# A nanobody against an acidic strand surface of a Bacillales DNA-binding protein

The surface covered by this nanobody was a stretch of β-strands and adjoining loops on a DNA-binding protein from Bacillales. It was rich in glutamates, with exposed hydrophobic side chains among them and the end of the target chain along one side. All structures and binding effects described here were inferred by computation rather than observed in an experiment.

Target sequence, possibly one domain of the protein: MKIKITKSGMKKDEGFFRTEFGEGRGIWCGAPVEPDTETDVEFELSELLMRWVDILPVPTSEFNTRLEGDKVVFTGVLENIEEDGTGFLRIGEGLVMFECLGEPMALGVFVEVQVRNVSIYPLSI

Starting nanobody: QLQLVESGGGLVQAGGSMRLSCAASRNIRSKQMGWHRQAPGKQRELVAKIIGTITTYADSVKGRFTISRDNTKNTVYLQMNSLKVEDTAVYYCAAGRLIARPNYWGQGTQVTVSS

Here is the predicted structure of the unmutated complex.
């Protein structure tokens, strides 16, 4: 997923970013880049998520990234969850990797995922 | 422990084609898989990655290279077409949750493109 870091946040290595689908915030886990540099990234959610609490089906079919208070909210397609709880959300061409627990959920549907802690890993492509 | 073994490298003329294979010792279904390359004196760079059916390519190889996987054989492939001298490198198979920081690396296979 291509993003631009738009400004520094309050914490070390924290950045606000813009995507095709809105905005977000996370910790930059790579070599420094100049502000407003477009970079391909992967996202990892640093929290153990609970299905039906932190991950909820939504009736939309639109991708979104947004800020809500101290949280980042990702809206995308729940592509896969493995038996060990490892899964990923697709947002356009972007990927958000996570771990989860809880009751089974349908795959291939739009969900909303809320988190406080996002790690941003740049790709050298 | 996941082990990755690359094969299919060698010498090829510019404009030619080559297919690399990466055999995994365990199930790769849930992992991001990728190919990186390192030319002499350069840093290792991502060439292509795959998770599920989603593929991503470096701009320098887009349209020429195709990554694919066979989960029943635990094998990832890199089809390289229209090869150029600048594609000469050691090619490494990689695996992990994030391909930006893979947990597992193969030992590499040399690809040499001659003019």
């Amino acid at each position: 997923m291509k993003i631009k870091i738009t400004k520094s946040g309050m914490k070390k290595d924290e950045g606000f970013f813009r995507t095709e689908f809105g905005e977000g915030r996370g910790i930059w886990c790579g070599a420094p880049v100049e502000p407003d540099t477009e970079t391909d990234v992967e996202f990892e959610l640093s929290e153990l998520l609970m299905r039906w609490v932190d991950i909820l089906p939504v009736p939309t079919s639109e991708f979104n990234t947004r800020l809500e208070g101290d949280k980042v909210v990702f809206t995308g397609v729940l592509e896969n969850i493995e038996e060990d709880g490892t899964g990923f959300l697709r947002i356009g061409e972007g990927l958000v990797m996570f771990e989860c627990l809880g009751e089974p959920m349908a795959l291939g549907v739009f969900v909303e995922v809320q988190v406080r802690n996002v790690s941003i890993y740049p790709l050298s492509i | 422990q996941l082990q990755l073994v690359e094969s299919g490298g060698g010498l090829v003329q510019a404009g030619g084609s080559m297919r690399l294979s990466c055999a995994a010792s365990r199930n790769i279904r849930s992992k991001q898989m990728g190919w990186h390359r390192q030319a002499p004196g350069k840093q290792r760079e991502l060439v292509a990655k795959i998770i599920g059916t989603i593929t991503t390519y470096a701009d320098s190889v887009k349209g020429r290279f195709t990554i694919s996987r066979d989960n029943t054989k635990n094998t990832v492939y890199l089809q390289m077409n229209s090869l150029k001298v600048e594609d000469t490198a050691v090619y490494y198979c990689a695996a992990g949750r994030l391909i930006a920081r893979p947990n597992y690396w193969g030992q590499g296979t040399q690809v040499t493109v001659s003019s």

Numbering is sequential along each chain and follows no antibody scheme. In the starting model, the binder's CDR3 placed Arg97 and Arg101 against target glutamates and Leu98 against target Met97 and Tyr121, while the backbone of Ile99 and Ala100 hydrogen-bonded to target Glu42. From CDR2, Lys49 formed a salt bridge with the same Glu42, and Ile51 lay against target Phe88 and Leu95. Each mutant was compared with the working design, meaning the best-ranked sequence up to that point.

## Contact points on the three CDRs

Consider A100F, in CDR3. Relative to the starting design, predicted affinity was sharply lowered. Ala100 had hydrogen-bonded to target Glu42 through its backbone, whereas the mutant could not be placed reliably on the target. A backbone lying so close to the surface may have left no room for an aromatic ring.

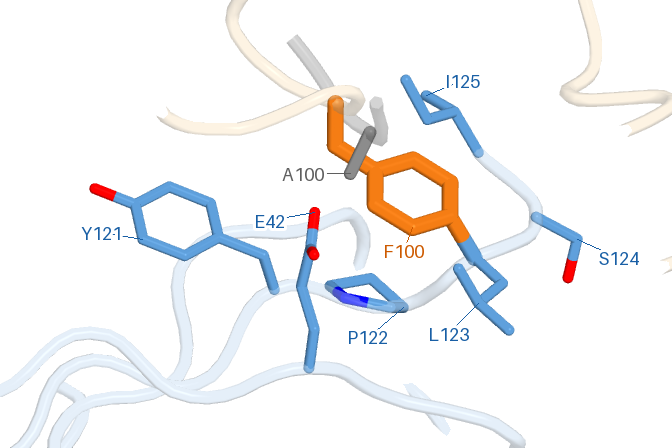
A100F near target Glu42, Tyr121 and Leu123, with the old side chain in gray, the new one in orange and target residues in blue. In every panel, a dashed line is a polar contact in that particular model; the text follows the consensus of the predictions, so the two can differ.

With G52F in place in CDR2, the binder roughly matched the working design in predicted binding. Glycine had made no lasting contact, while phenylalanine rested against target Glu79, Asn80 and Phe88. Binder Arg97 reached target Met97 but lost its salt bridge to Glu44, so gains and losses may have cancelled. The change was not kept.

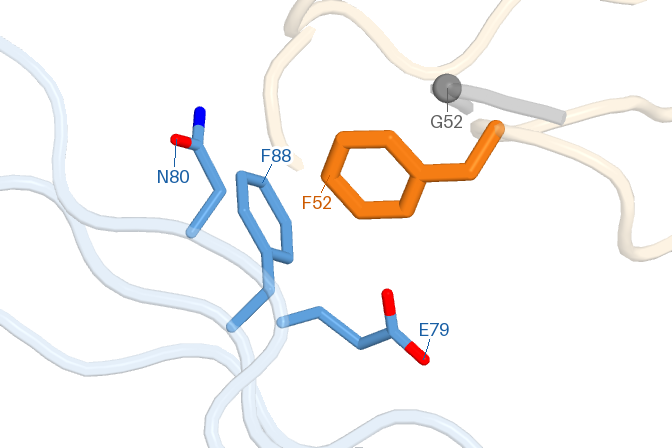
G52F beside target Glu79, Asn80 and Phe88.

Once S30G was made in CDR1, the modelled interaction was preserved at about the same strength. Serine had leaned on target Glu82, which glycine only grazed, and binder Ala58 lost contact with target Ile125. Neither contact seemed to contribute much, and Ser30 stayed.

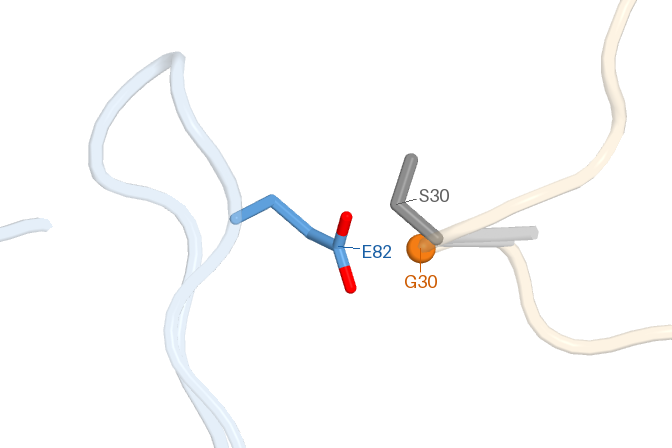
S30G next to target Glu82.

## The CDR3 segment and target Glu42

Consider I99A, which raised predicted affinity above that of the working design. Alanine kept the backbone hydrogen bond to target Glu42, and its neighbour Ala100 gained contacts with target Tyr121 and Leu123. The branched isoleucine had supplied no steady packing of its own, so trimming it plausibly let the loop settle closer. This mutant became the working design.

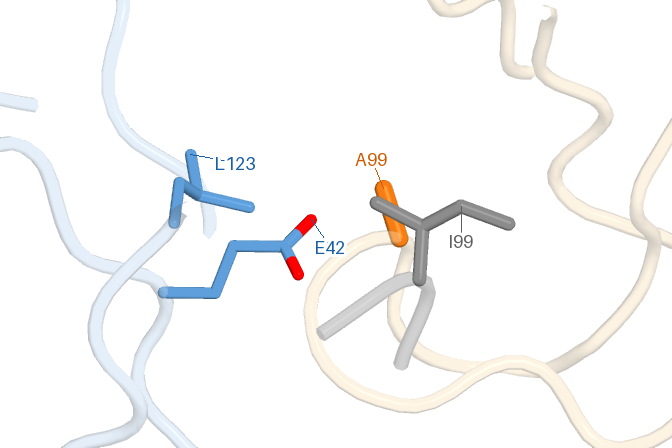
I99A with target Glu42 and Leu123.

With A99N in place, the binder was predicted to underperform the working design by a wide margin. Ala99 had held target Glu42 through its backbone, but the mutant had no dependable binding arrangement. Asparagine is larger and its amide needs hydrogen-bond partners, either of which could have been costly here.

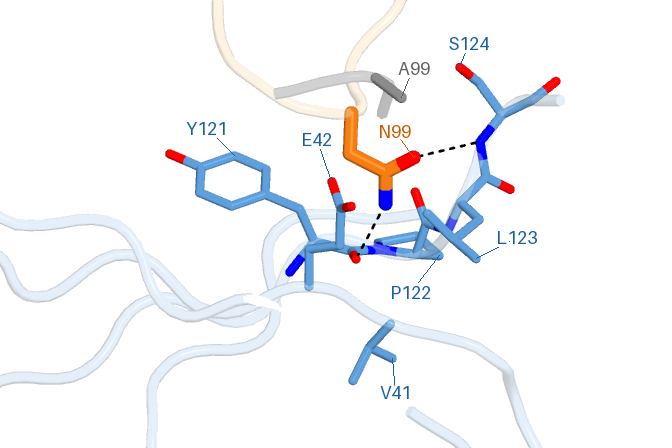
A99N among target Val41, Glu42, Tyr121 and Leu123.

Once L98W was made, the computed interaction was severely undermined. Leucine had fitted among target Glu42, Glu44, Met97 and Tyr121, and tryptophan kept the first three but lost Tyr121. The salt bridge from binder Lys49 to target Glu42 also went, as did packing by Ala100 on target Leu123. The large indole probably displaced its neighbours, and Leu98 was retained.

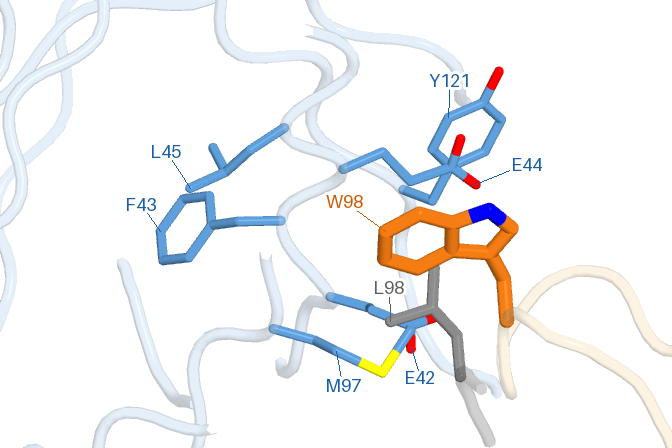
L98W amid target Glu42, Glu44, Met97 and Tyr121.

Next came R97N, for which predicted affinity was lowered. Arginine had formed salt bridges with target Glu44 and Glu99 and touched Thr86, whereas asparagine only lay against target Met97. Binder Ser30 gained a hydrogen bond to target Glu82, but this apparently did not repay the loss of a long, positive side chain on an acidic surface.

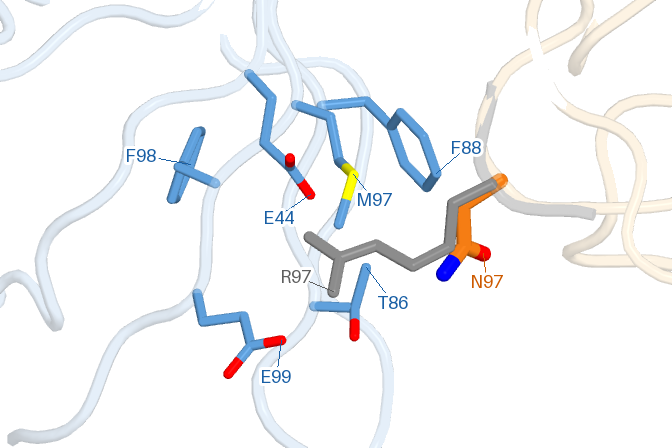
R97N with target Glu44, Thr86, Met97 and Glu99.

With S30H and K49M in place together, the binder fell far below the working design in predicted binding. Histidine contacted target Glu82 much as serine had. Methionine, being uncharged, lost the lysine's salt bridge and merely brushed target Glu42 and Leu95, while CDR3 gave up some packing on target Glu44 and Tyr121. The missing charge was the likelier cause, although neither change was tested alone.

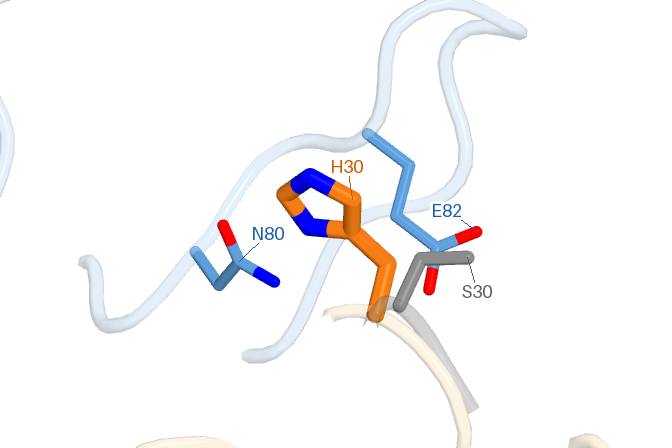
S30H beside target Asn80 and Glu82.

Once L98G was made, the modelled interaction was greatly weakened. Glycine scarcely reached target Glu42 and Met97, and the leucine's contacts with target Glu44 and Tyr121 disappeared. Binder Ile51, Ile54 and Arg97 lost packing too. Taken with the tryptophan mutant, this suggested a site that needed filling but suited a medium-sized hydrophobic group.

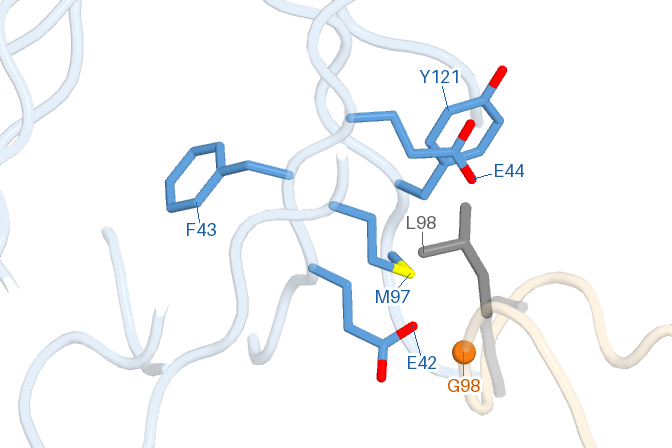
L98G among target Glu42, Glu44, Met97 and Tyr121.

Consider I54R combined with A99N. Predicted affinity was much lower than for the working design. Ile54 had rested on target Glu79, Phe88 and Arg90, and Ala99 had bonded to target Glu42, but no trustworthy placement emerged for the mutant. Since A99N alone had done the same, the result said little about arginine at position 54.

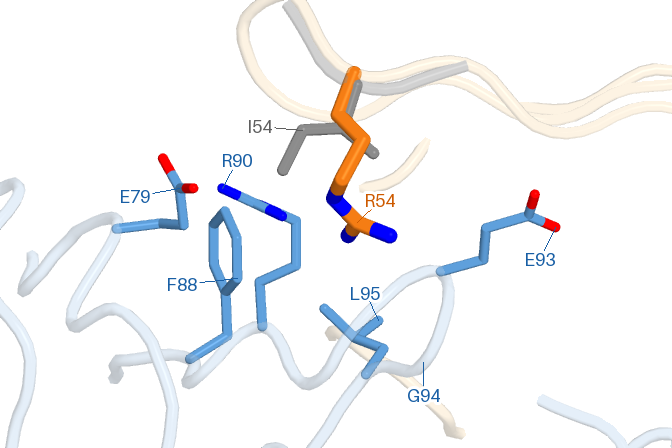
I54R laid onto the earlier design's pose, near target Glu79, Phe88, Arg90 and Glu93.

With A99K in place, the binder was computed to underperform the working design badly. The complex again became too uncertain to tell whether the backbone bond to target Glu42 survived. Lysine might look attractive among so many glutamates, but fit seemed to matter more than charge at this position. The working design still carried only I99A.

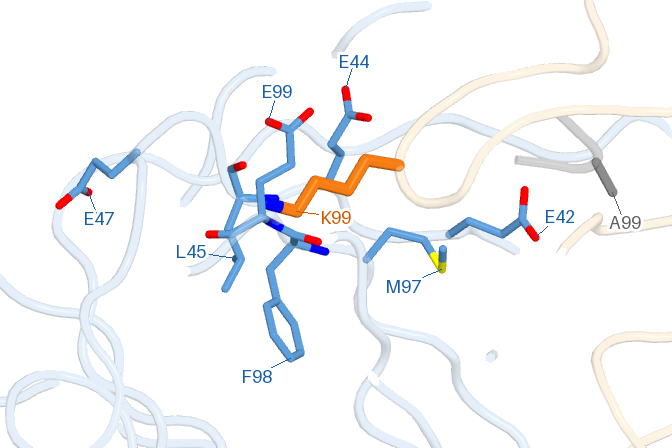
A99K superimposed on the earlier design's pose, with target Glu42, Glu44, Met97 and Glu99.

## CDR2 alongside CDR3

Once K49R and G52F were made together, the predicted interaction was strengthened. Arg49 kept the salt bridge to target Glu42, and Phe52 covered target Glu79, Asn80, Phe88 and Leu95, where glycine had offered no steady contact. Binder Gln32 and Ile54 gained packing on target Leu95, although Leu46 lost a backbone hydrogen bond to target Ser124.

G52F alone had been neutral in the starting background, so the benefit could have come from arginine, from the pairing, or from the presence of Ala99. Both changes were carried forward.

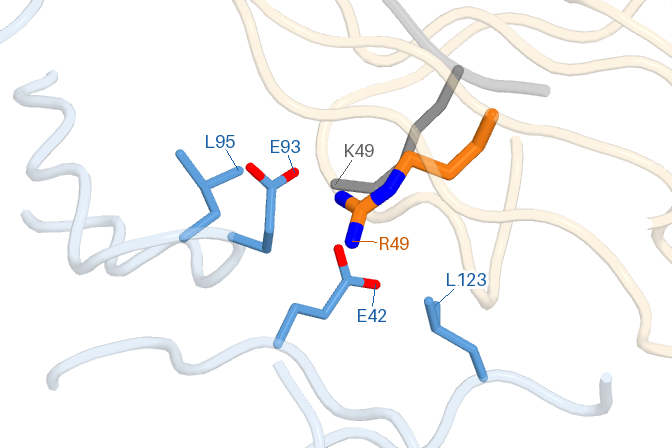
K49R with target Glu42, Glu93, Leu95 and Leu123.

Consider F52S together with R97K, a pair that lowered predicted affinity. Of the phenylalanine's four target partners, serine retained only Phe88. Lysine preserved the arginine's salt bridges to target Glu44 and Glu99 and added packing on Thr86, Met97 and Phe98. The contacts therefore pointed toward the missing ring, though this mutant could not separate the two changes.

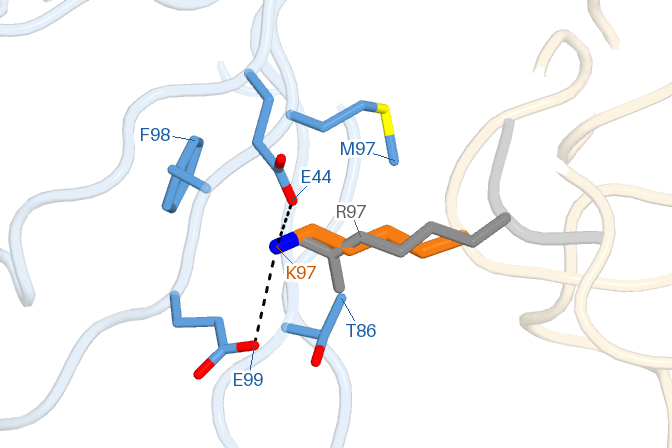
R97K near target Glu44, Thr86, Met97, Phe98 and Glu99.

With A99I restoring the starting residue, the binder underperformed the working design in the prediction. The backbone bond to target Glu42 remained, but binder Arg49 lost its salt bridge to that glutamate, and Arg97 lost its bridge to target Glu44. Alanine had now ranked above isoleucine in two backgrounds, supporting the idea that bulk here disturbed the surrounding contacts.

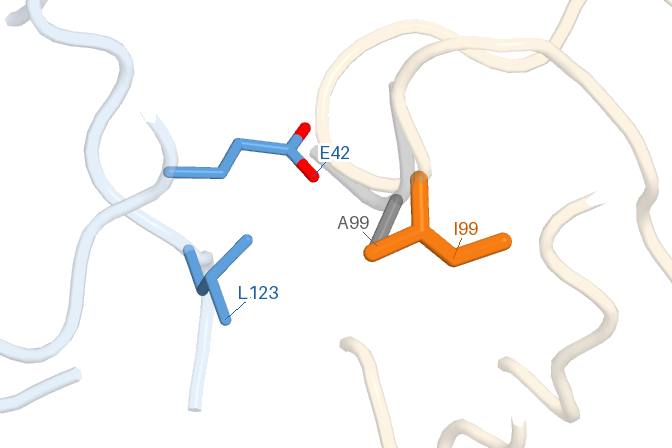
A99I beside target Glu42 and Leu123.

Once I51G was made, the computed interaction was strengthened. Isoleucine had touched target Leu95, while glycine made no lasting contact. Elsewhere, binder Thr53 gained a hydrogen bond to target Glu79, Ile54 reached target Gly94, and Leu46 recovered its backbone bond with target Ser124. The losses included the hydrogen bond from Gln32 to target Glu42 and the salt bridge from Arg97 to target Glu44.

Glycine may have freed CDR2 to lie more favorably, but this exchange of contacts did not clearly explain the gain. The change joined the working design.

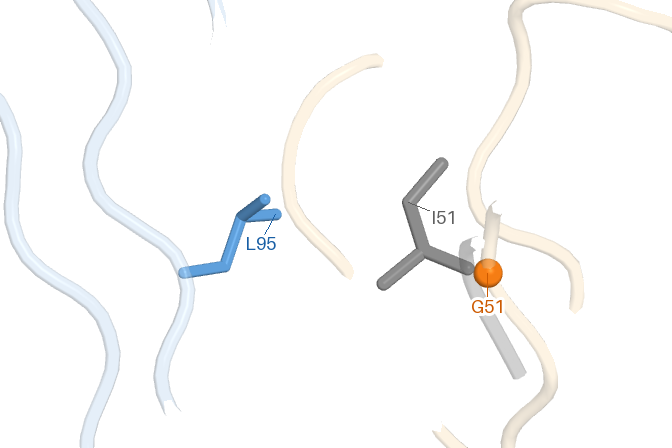
I51G next to target Leu95.

## Around Glu42 and the target's tail

Consider R49H with A99H. Relative to the working design, predicted affinity dropped steeply. His49 lost the salt bridge to target Glu42 and only skimmed Leu123 and Ile125. His99 kept the alanine's backbone bond and even added a hydrogen bond and packing with target Glu42. A short, mostly neutral histidine was probably a poor substitute for Arg49, but larger residues had also fared poorly at position 99, so either change could have been responsible.

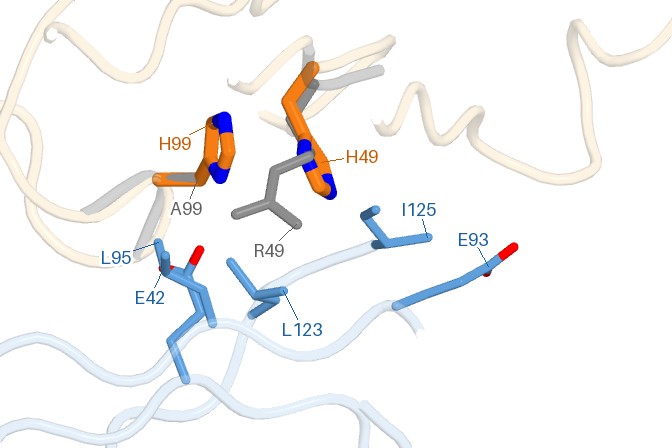
A99H and R49H with target Glu42, Leu95, Leu123 and Ile125.

With R49K and A100P in place, the binder was predicted to fall far short of the working design. Arg49 and Ala100 had both engaged target Glu42, with Ala100 also resting on Tyr121 and Leu123, but the mutant found no reliable orientation. Lysine had formed the salt bridge in earlier designs, which made proline the stronger suspect. It restricts the backbone and lacks the amide hydrogen needed to donate a hydrogen bond, though it was not tested alone.

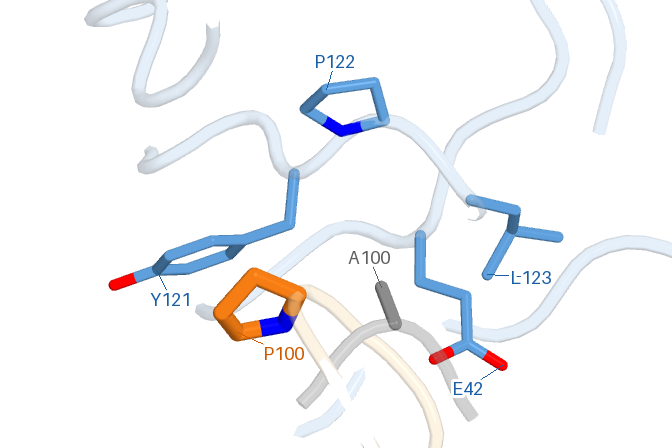
A100P near target Glu42, Tyr121, Pro122 and Leu123.

Once A58P was made, the modelled interaction was undermined. Proline sat against target Ile125, which alanine had hardly reached. However, binder Thr53 lost its hydrogen bond to target Arg90, and Ile54 lost contact with target Gly94. The rigid ring may have gained its local contact by shifting the rest of CDR2, and Ala58 stayed.

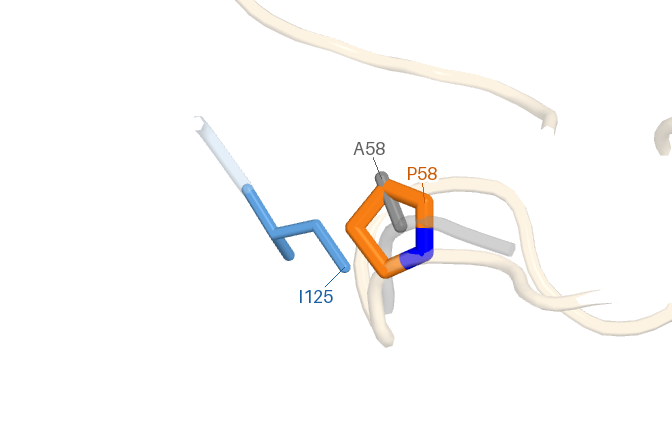
A58P beside target Ile125.

## The acidic patch around target Asp84

Consider R97K on its own. Predicted affinity was neither appreciably raised nor lowered. In this working design, Arg97 bridged target Glu82 and Asp84, hydrogen-bonded to Thr86 and lay across Phe88 and Met97. Lysine bridged target Asp84 and Glu99 and kept the Thr86 and Met97 contacts, so either long, positive side chain seemed able to find partners. That also cast more suspicion on F52S in the earlier pair, although the background had differed. Arg97 was kept.

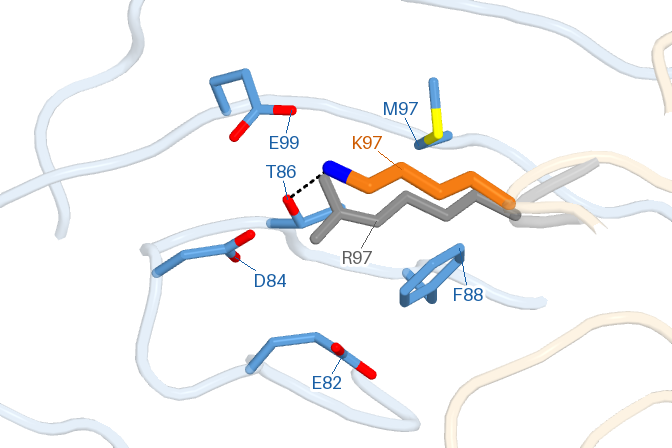
R97K among target Glu82, Asp84, Thr86, Met97 and Glu99.

## The whole interface

The best design overall was the I51G mutant, which carried K49R, I51G, G52F and I99A and ranked far above the start in predicted binding. Its interface was modelled with confidence.

Final sequence: QLQLVESGGGLVQAGGSMRLSCAASRNIRSKQMGWHRQAPGKQRELVARIGFTITTYADSVKGRFTISRDNTKNTVYLQMNSLKVEDTAVYYCAAGRLAARPNYWGQGTQVTVSS

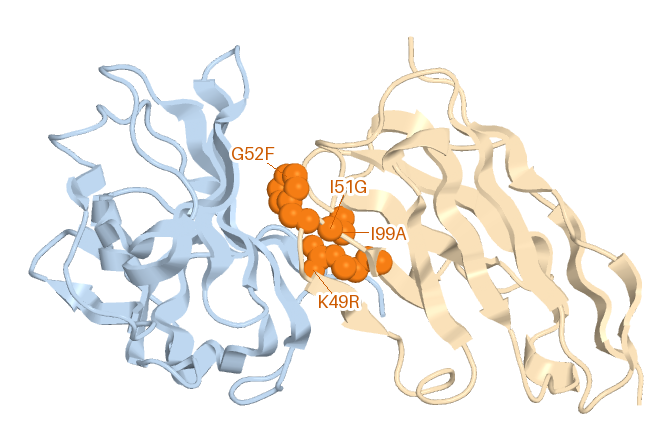
The whole final complex, with the target in pale blue, the binder in pale orange and the side chains that differ from the start as orange spheres.

The predictions favored a binder that held target Glu42 in two ways, through a salt bridge from position 49 and through the backbone of positions 99 and 100. That meant a long, positive residue at 49, arginine in the best design, and small alanines at both CDR3 positions. Next to them, leucine suited position 98 against target Met97 and Tyr121, and either arginine or lysine suited position 97. Binder Arg101 paired with target Glu44 but was never varied.

In CDR2, the favored combination was glycine at 51 and phenylalanine at 52, with the ring on target Glu79, Asn80 and Phe88 and binder Thr53 hydrogen-bonding beside it. The predictions argued against larger residues at 99 or 100, a much larger or smaller one at 98, a neutral one at 97, and proline at 58. Less directly, paired changes also warned against losing the charge at 49 or placing proline at 100. An added contact at the changed residue was not enough by itself, and the higher-ranked designs were those in which the neighbouring residues also stayed well seated on the target.